Mutating a minibinder against a flavin reductase like protein

The target is a flavin reductase like domain-containing protein.

Target sequence: MRGDADDEADRAGVDGAASGAGSGPEATAEPGTEAGLDGFFFDRLNPDMCVVTAAADGERAGCLVGFASQCSIRPPRFAVWLSKVNRTYRVARAAQHLAVHLLTLDQRDLAELFGGETGDETDKFARVDWREEYGGAVVLRDAAAWFVGTVIERADGGDHVGYVLEPVRWGEGRGGPLLRLSDAATIDAGHPVN

Starting binder sequence: MSNKKIYTLLYLNTAKEMAKELKEAGNDELAEQVEDLVERGFEALKSEDFEERMDEVNEKVMELMEDTNEVLREYRIEKKLGRRRR

Here is the predicted structure of the unmutated complex.
Amino acid sequence: MRGDADDEADRAGVDGAASGAGSGPEATAEPGTEAGLDGFFFDRLNPDMCVVTAAADGERAGCLVGFASQCSIRPPRFAVWLSKVNRTYRVARAAQHLAVHLLTLDQRDLAELFGGETGDETDKFARVDWREEYGGAVVLRDAAAWFVGTVIERADGGDHVGYVLEPVRWGEGRGGPLLRLSDAATIDAGHPVN
Amino acid sequence: MSNKKIYTLLYLNTAKEMAKELKEAGNDELAEQVEDLVERGFEALKSEDFEERMDEVNEKVMELMEDTNEVLREYRIEKKLGRRRR
């Protein structure tokens, strides 16, 4: 139970159903509780992390992204979601191309840099090996794999904006296991799953 | 740590960078409001009422985004015209 396996809704605390009180598996359908949708669905996901870079009007930016997936087979297309508060989103609004990079497990420092953990005013790109590619897109040379995609669609997801990308140039780097969300813990109080 | 908390940390780090951008653009008032919200967010990560506190933080950050986007857009335009060298 737990919240029982029921579909009971418990939001804004308006009904008598126990909110977050389940002791069994996280299988409840109660919206907005720790045992609800987050607990039994979103927390079970462990996506590969990407660094997305954008360049426009003499500026370049990049950020660590966990909301990303292939979204078409024919033609191959890939969607990334950028937070509305992120500078990369503001640069991407003027960009025709974005670059998407996979990281290997041993590149946690690169993930932390683009996740904003440094907190400094330092130009992130002064600390990494990068180059211009197709259409002026910025590619990180050390990535496990990368592609440059043309932005063909934008979607408002709420606190993130989705970008549908059609790959136009790509390359591979080094092999090895990829960095996933659980590996990218940047809070020193957390327990990343290893 | 839950995925939501991991993503919240990334969000707060990004918002902290946004506050620095606002200071660079000369709008200390917005920057301080964002900095206060970021600090409240980090405190929410440590609290028993994380969800309620983060909902409030996120709501307030989103309320600032129209003004923030305008300030940062104007600042970017000024840099593009070469008055500040990239």
């Amino acid at each position: 139970m737990r919240g029982d396996a029921d579909d009971e809704a418990d939001r804004a605390g308006v009904d008598g159903a126990a909110s977050g009180a389940g002791s069994g598996p996280e299988a409840t359908a109660e919206p907005g509780t720790e045992a609800g949708l987050d607990g039994f669905f979103f927390d079970r996901l462990n996506p590969d992390m990407c660094v997305v870079t954008a360049a426009a009007d003499g500026e370049r930016a990049g950020c660590l992204v966990g909301f990303a997936s292939q979204c078409s087979i024919r033609p191959p297309r890939f969607a990334v979601w950028l937070s509305k508060v992120n500078r990369t989103y503001r640069v991407a609004r003027a960009a025709q191309h974005l670059a998407v990079h996979l990281l290997t497990l041993d590149q946690r420092d690169l993930a932390e840099l683009f996740g904003g953990e440094t907190g400094d005013e330092t130009d992130k790109f002064a600390r990494v090996d990068w180059r211009e590619e197709y259409g002026g897109a910025v590619v990180l040379r050390d990535a496990a794999a990368w592609f440059v995609g043309t932005v063909i669609e934008r979607a408002d997801g709420g606190d993130h904006v989705g970008y549908v990308l059609e790959p136009v140039r790509w390359g591979e780097g080094r092999g090895g296991p990829l960095l996933r969300l659980s590996d990218a813990a940047t809070i020193d109080a957390g327990h990343p799953v290893n | 740590m839950s995925n939501k908390k991991i993503y919240t940390l990334l969000y707060l780090n990004t918002a902290k960078e946004m506050a620095k951008e606002l200071k660079e653009a000369g709008n200390d008032e917005l920057a301080e409001q964002v900095e206060d919200l970021v600090e409240r967010g980090f405190e929410a990560l440590k609290s028993e009422d994380f969800e309620e506190r983060m909902d409030e933080v996120n709501e307030k950050v989103m309320e600032l985004m129209e003004d923030t986007n305008e300030v940062l857009r104007e600042y970017r335009i000024e840099k593009k015209l070469g008055r500040r060298r990239r």

All structures and binding changes here are computed, with a model judging predicted interfaces, and none is measured.

Q: How does a mutant with Y11L in the binder's first helix and R86Q at its C-terminus compare with the starting design?

A: It ranks far lower, so the start remains the incumbent. Binder Tyr11 rests against target Val85, whereas Arg86 has no lasting contact, and the mutant cannot be placed reliably on the target. Losing the broad aromatic ring is the likelier cause, though the two mutations are not separated.

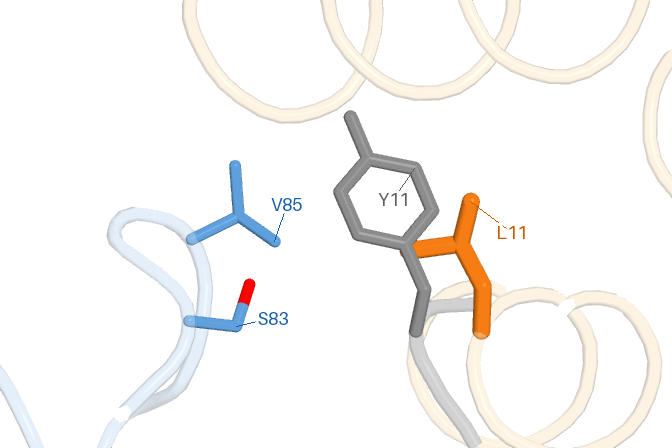
Y11L beside target Ser83 and Val85, with the old side chain in gray, the new one in orange and target residues in blue. These views use one predicted model apiece and draw its polar contacts as dashes; the discussion ignores those that don't recur across predictions.

Q: What happens with Y7I, L10N and K20S, all in the first helix?

A: The calculation strongly disfavors them, and the incumbent stays. Binder Tyr7 lies against target Gly66, Phe67 and Leu181, Leu10 meets target Leu64, and Lys20 hydrogen-bonds to the backbone of target Gly119. The mutant's placement is uncertain. Removing a ring and putting a polar amide against this largely nonpolar surface plausibly undermines the fit.

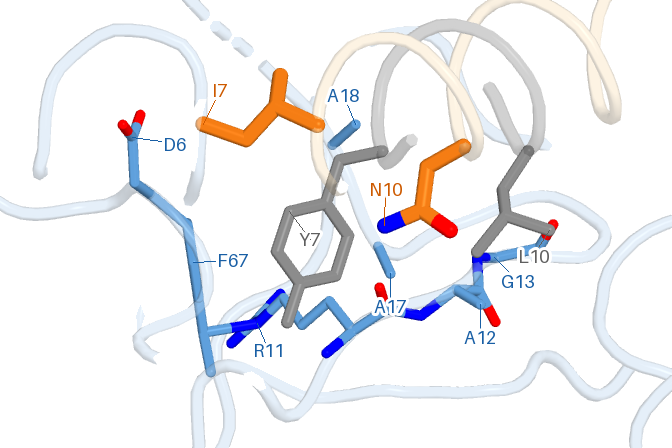
Y7I and L10N, with target residues including Arg11, Ala12, Ala17 and Phe67.

Q: What about L9K in the first helix with E51H in the third?

A: This pair is predicted to boost binding greatly and becomes the incumbent. Binder Glu51 puts a negative charge near target Asp38, while His51 packs and hydrogen-bonds there, probably replacing repulsion with attraction. Lys9 only grazes target Asp188, where Leu9 had no stable partner. The binder also shifts, bringing its Ile6 onto target Ala184 and its Leu10 onto target Gly115, whose backbone now hydrogen-bonds to binder Asn13. The gain belongs to the two mutations together.

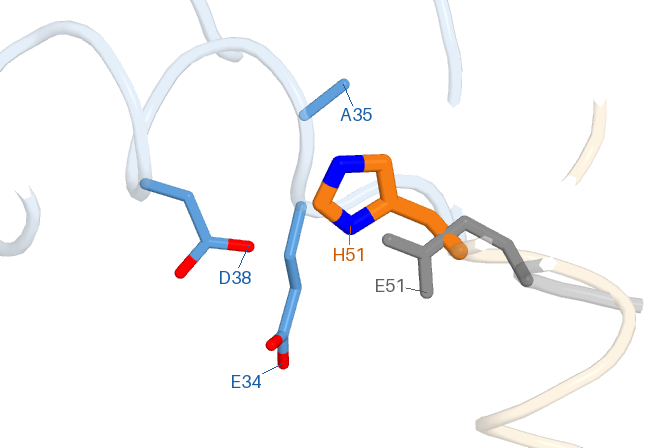
E51H with target Glu34, Ala35 and Asp38.

Q: How does the incumbent respond to Y7D and the third-helix mutation N69G?

A: Binding is predicted to be severely impaired, and neither is kept. No dependable arrangement of the complex emerges. Aspartate offers a short, charged side chain where binder Tyr7 covered target Phe67 and Leu181, which is probably costly. Binder Asn69 only brushes target Arg90 and Arg93, but glycine could also loosen its helix.

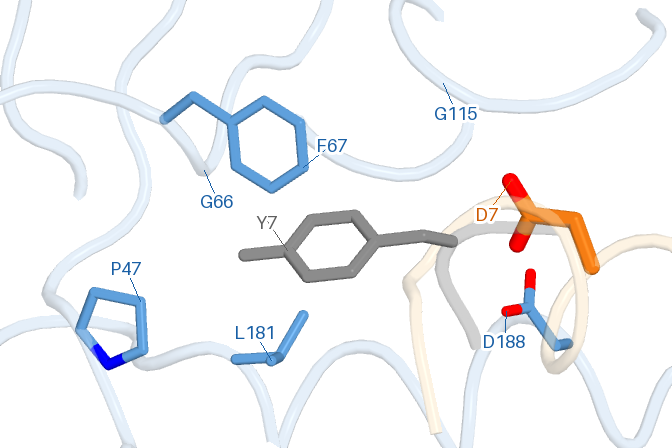
Y7D, laid onto the earlier design's pose, with target residues including Gly66, Phe67 and Leu181.

Q: What follows from Y7R together with H51E, which restores the original glutamate?

A: The mutant ranks lower and is set aside. Binder Arg7 still reaches target Phe67 and Leu181 but leaves Gly66, and Glu51 again faces the like charge of target Asp38. As the binder shifts, its Asn3 loses a hydrogen bond to the target Phe42 backbone, and its Thr14 loses one to target Asn86. Either mutation could be responsible.

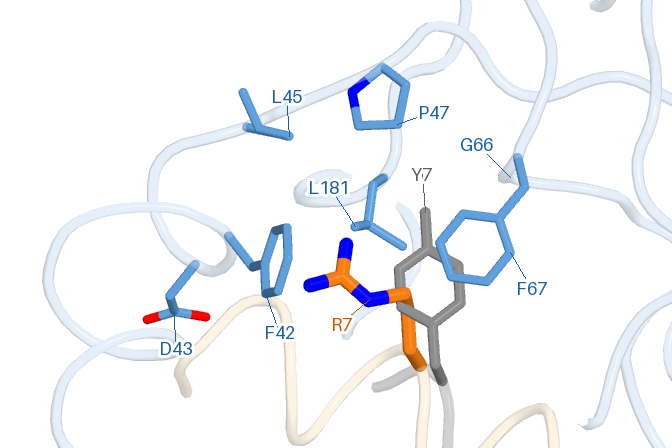
Y7R with target residues including Pro47, Gly66, Phe67 and Leu181.

Q: How do T14S in the first helix and R73Y and R76M in the third fare?

A: They are expected to help, and all three join the incumbent. Binder Ser14 retains threonine's packing on target Val85 and Asn86 and its hydrogen bond to Asn86. Tyr73 lies along target Arg90 and Arg93, where Arg73 had no steady contact. Met76 trades arginine's salt bridges with target Asp57 and Glu59 for packing on Arg90 and Val91, while binder Lys79 picks up Glu59. Uncharged side chains plausibly suit this arginine-rich target helix, since they can cover its hydrocarbon stems without repulsion.

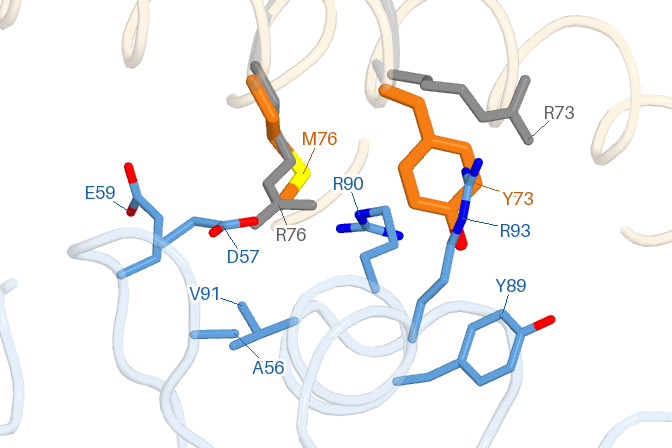
R76M and R73Y with target residues including Asp57, Glu59, Arg90, Val91 and Arg93.

Q: What do V61I and K79R, both in the third helix, do?

A: The ranking is essentially unchanged, so the incumbent holds. Binder residue 61 only skims target Val85 in either form. Arg79, like the lysine, pairs with target Glu59 while sitting near the like charge of target Arg87. Both mutations preserve the existing chemistry.

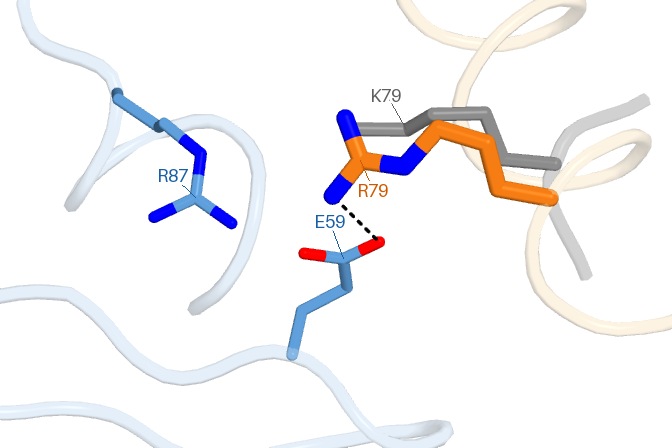
K79R with target Glu59 and Arg87.

Q: And if K79R is paired with F42L in the binder's second helix?

A: The calculation has no real preference, and the pair is dropped. Binder Leu42 reaches target Ala189, where Phe42 had no regular contact, and Arg79 behaves as before. Binder Lys9 and Lys16 also engage target Asp188 and the Ala189 backbone, respectively. These additions near the target's C-terminus apparently count for little.

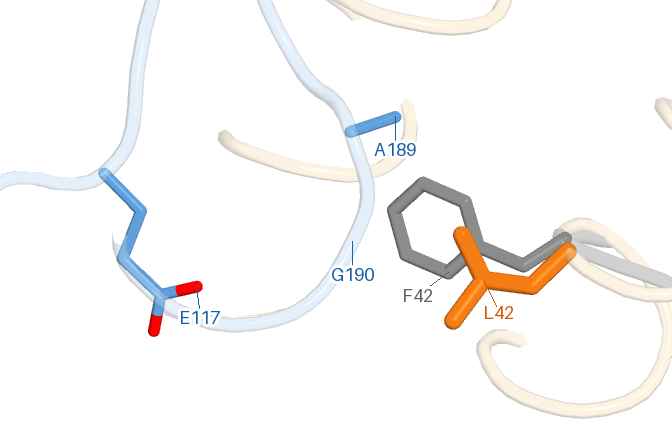
F42L with target Glu117, Ala189 and Gly190.

Q: Where does a mutant with E17L and N69M rank?

A: It comes out about level with the incumbent, which stays. Binder residue 17 goes from grazing target Arg87 and Lys124 to grazing Thr118 and Gly119. Met69 packs on target Tyr89, Arg90 and Arg93, well beyond asparagine's light touch. However, binder Met18 leaves target Arg90 and binder Lys79 leaves target Glu59, so gains and losses may cancel.

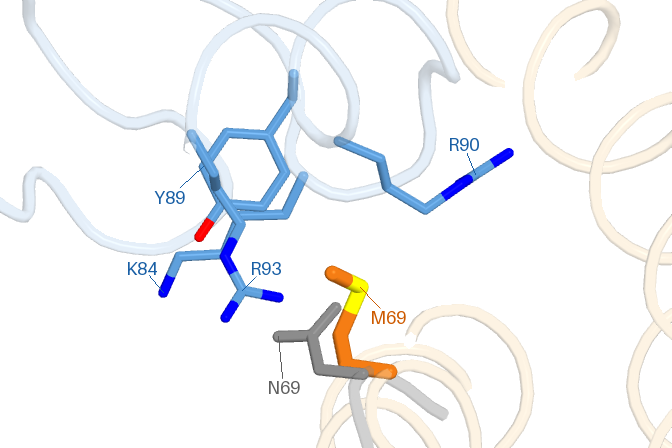
N69M with target Lys84, Tyr89, Arg90 and Arg93.

Q: What is the effect of S2R near the N-terminus, with N13K and M18Y in the first helix?

A: They are predicted to diminish binding and are not adopted. Binder Arg2 presses more closely than serine on target Asp43, and Tyr18 keeps methionine's partners, target Val85 and Arg90. Lys13 exchanges asparagine's hydrogen bond to the target Gly115 backbone for one to Ile187. Binder His51 stops packing on target Asp38 and the bridge from Lys79 to target Glu59 opens, but new contacts form too, leaving no clear cause.

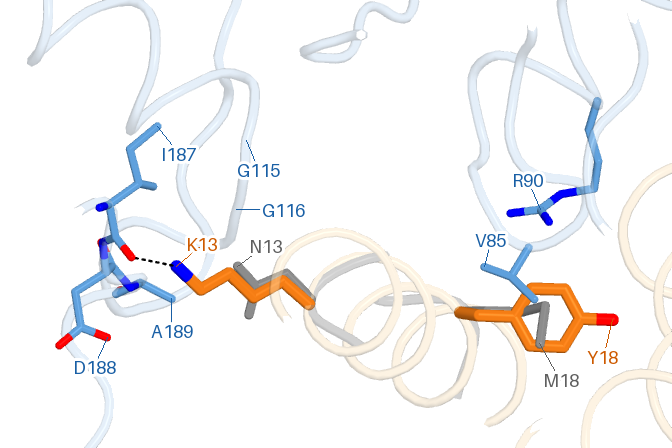
N13K and M18Y with target residues including Val85, Arg90, Gly115, Gly116 and Ile187.

Q: What comes of replacing two lysines through K4A and K80A?

A: Predicted binding hardly moves, and the incumbent is retained. Binder Lys4 packs on target Asp38 and Lys80 forms a salt bridge with target Asp57, while the alanines scarcely reach either. Both lysines seem dispensable, perhaps because charged contacts at an interface's edge compete with water.

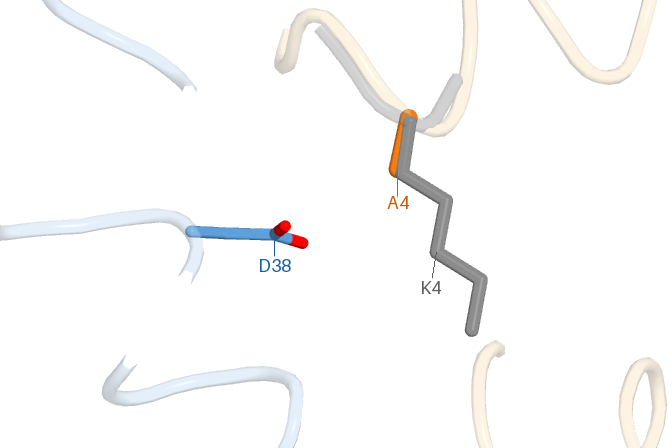
K4A with target Asp38.

Q: How does the combination K4R, H51N and N58L compare?

A: It ranks about the same and is not carried forward. Binder Arg4 preserves the packing on target Asp38, but Asn51 largely gives up histidine's contacts there, and Leu58 loses asparagine's hydrogen bond to target Asp159. New polar contacts with target Glu117 and Lys124 may compensate. Alternatively, avoiding a negative charge at binder position 51 may matter more than having histidine.

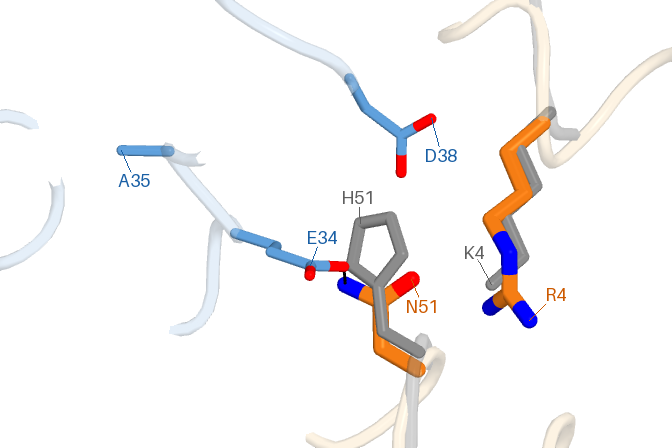
K4R and H51N with target Glu34, Ala35 and Asp38.

Q: What if N3W, I6F and L10Y place three aromatic residues in the first helix?

A: The mutant ranks far below the incumbent and is discarded. Binder Trp3 adds packing on target Ser182 and Ala185 but lacks asparagine's hydrogen bond to the Phe42 backbone. Phe6 keeps isoleucine's partners, target Leu181, Ala184 and Ala185, and Tyr10 still meets target Leu64 and Gly115. Further along, binder Asn13 loses target Gly115 and Gly116, and binder Met18 leaves target Arg90. The extra bulk may keep the helix from seating, though the contacts alone do not explain so large a drop.

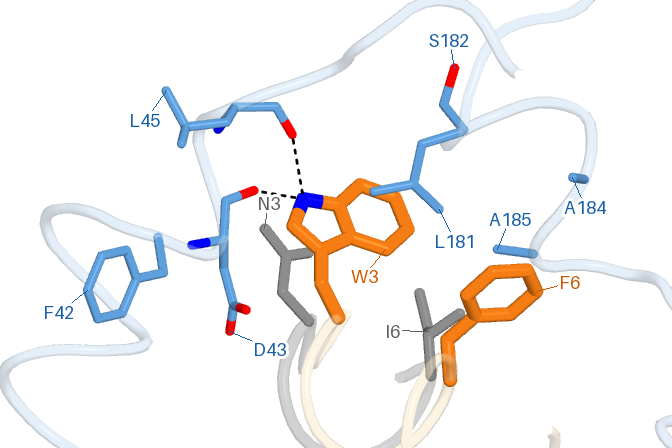
N3W and I6F with target residues including Phe42, Asp43, Leu45, Leu181 and Ala185.

Q: How does Y7R fare alongside E17T, with His51 in place?

A: This is expected to hurt, so the incumbent stands. Binder Arg7 packs on target Phe67 and Leu181 and hydrogen-bonds to the Gly66 backbone, while Thr17 gains a bond to the target Thr118 backbone. Binder Asn3 again loses its bond to target Phe42. Both Y7R mutants rank lower, suggesting that a flexible, charged chain replaces the tyrosine ring poorly.

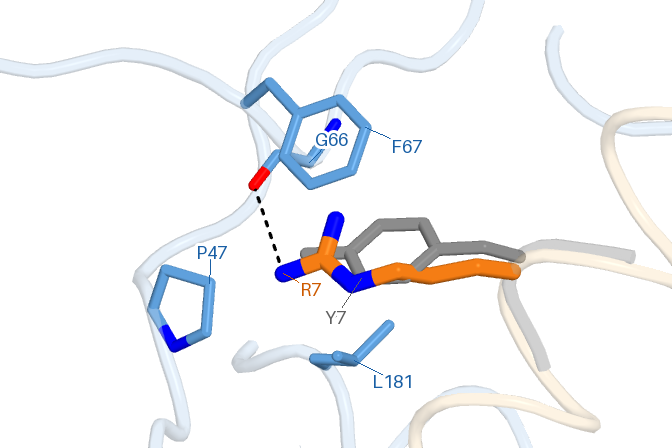
Y7R with target Pro47, Gly66, Phe67 and Leu181.

Q: What do L72F and R83H in the third helix bring?

A: They make no appreciable difference to the ranking and are left out. Binder Phe72 packs on target Arg90 as leucine does, while His83 gives up arginine's links to target Glu59 and the Asp57 backbone. Binder Met18 and Met76 also lose their packing around target Arg90, so this region seems tolerant of rearrangement.

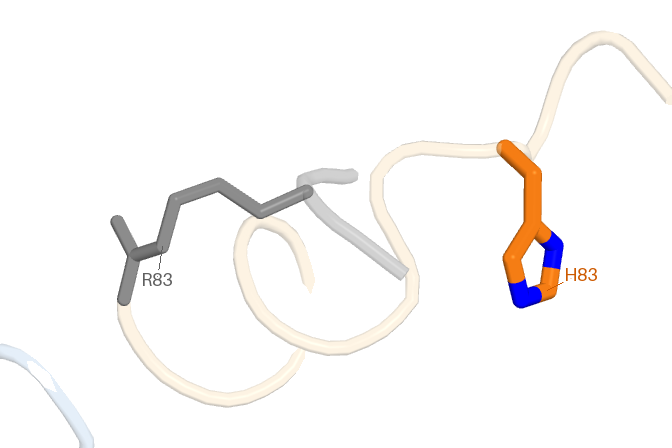
R83H, with the old binder laid onto the new pose and no target residue near enough to draw.

Q: What is the outcome of N13K with K20V?

A: The calculation neither favors nor disfavors it, and the incumbent remains. Binder Lys13 keeps contact with target Gly116 but drops asparagine's hydrogen bond to the Gly115 backbone, and Val20 cannot make lysine's bond to target Gly119. Neither bond appears essential. This hints that the earlier mutants containing N13K or K20S suffered mainly from their other mutations.

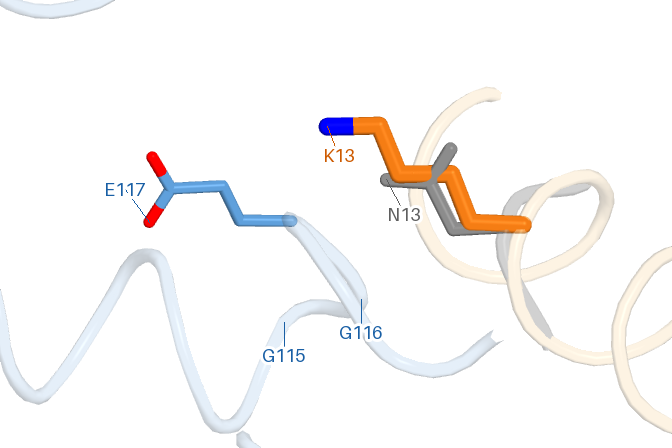
N13K with target Gly115, Gly116 and Glu117.

The best design overall carries L9K, T14S, E51H, R73Y and R76M. It ranks far higher than the start, and its interface is predicted with confidence.

Final binder sequence: MSNKKIYTKLYLNSAKEMAKELKEAGNDELAEQVEDLVERGFEALKSEDFHERMDEVNEKVMELMEDTNEVLYEYMIEKKLGRRRR

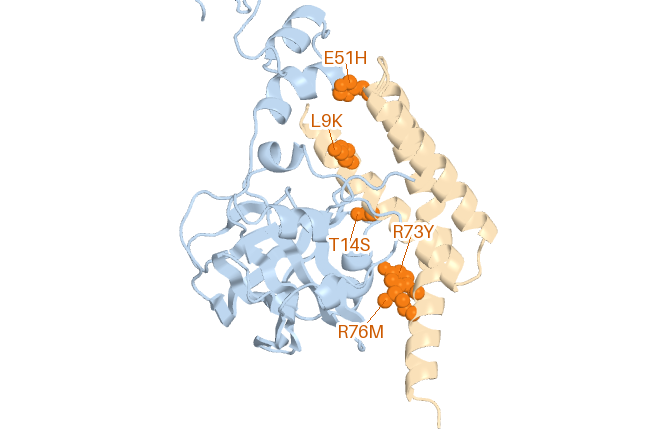
The whole final complex, with the target in pale blue, the binder in pale orange and side chains that differ from the start as orange spheres.

The predictions favor a binder whose first helix carries the core of the interface: aromatic Tyr7 against target Gly66, Phe67 and Leu181, Tyr11 against target Val85, and the medium-sized hydrophobics Ile6 and Leu10 against target Leu181 and Leu64. Small polar Asn3 and Ser14 supply hydrogen bonds to the target's Phe42–Leu45 backbone and Asn86. On the third helix, they favor a polar, non-acidic residue at position 51 facing target Asp38, and uncharged bulk such as Tyr73 and Met76 beside target Arg90, Val91 and Arg93. Binder positions 4, 13, 20, 79, 80 and 83 appear more forgiving.

Because every mutant combines mutations, these assignments are inferences. The calculation disfavors designs that shrink either core tyrosine, put a charge at position 7, make position 10 polar, crowd positions 3, 6 and 10 with aromatic rings, or point a carboxylate at target Asp38.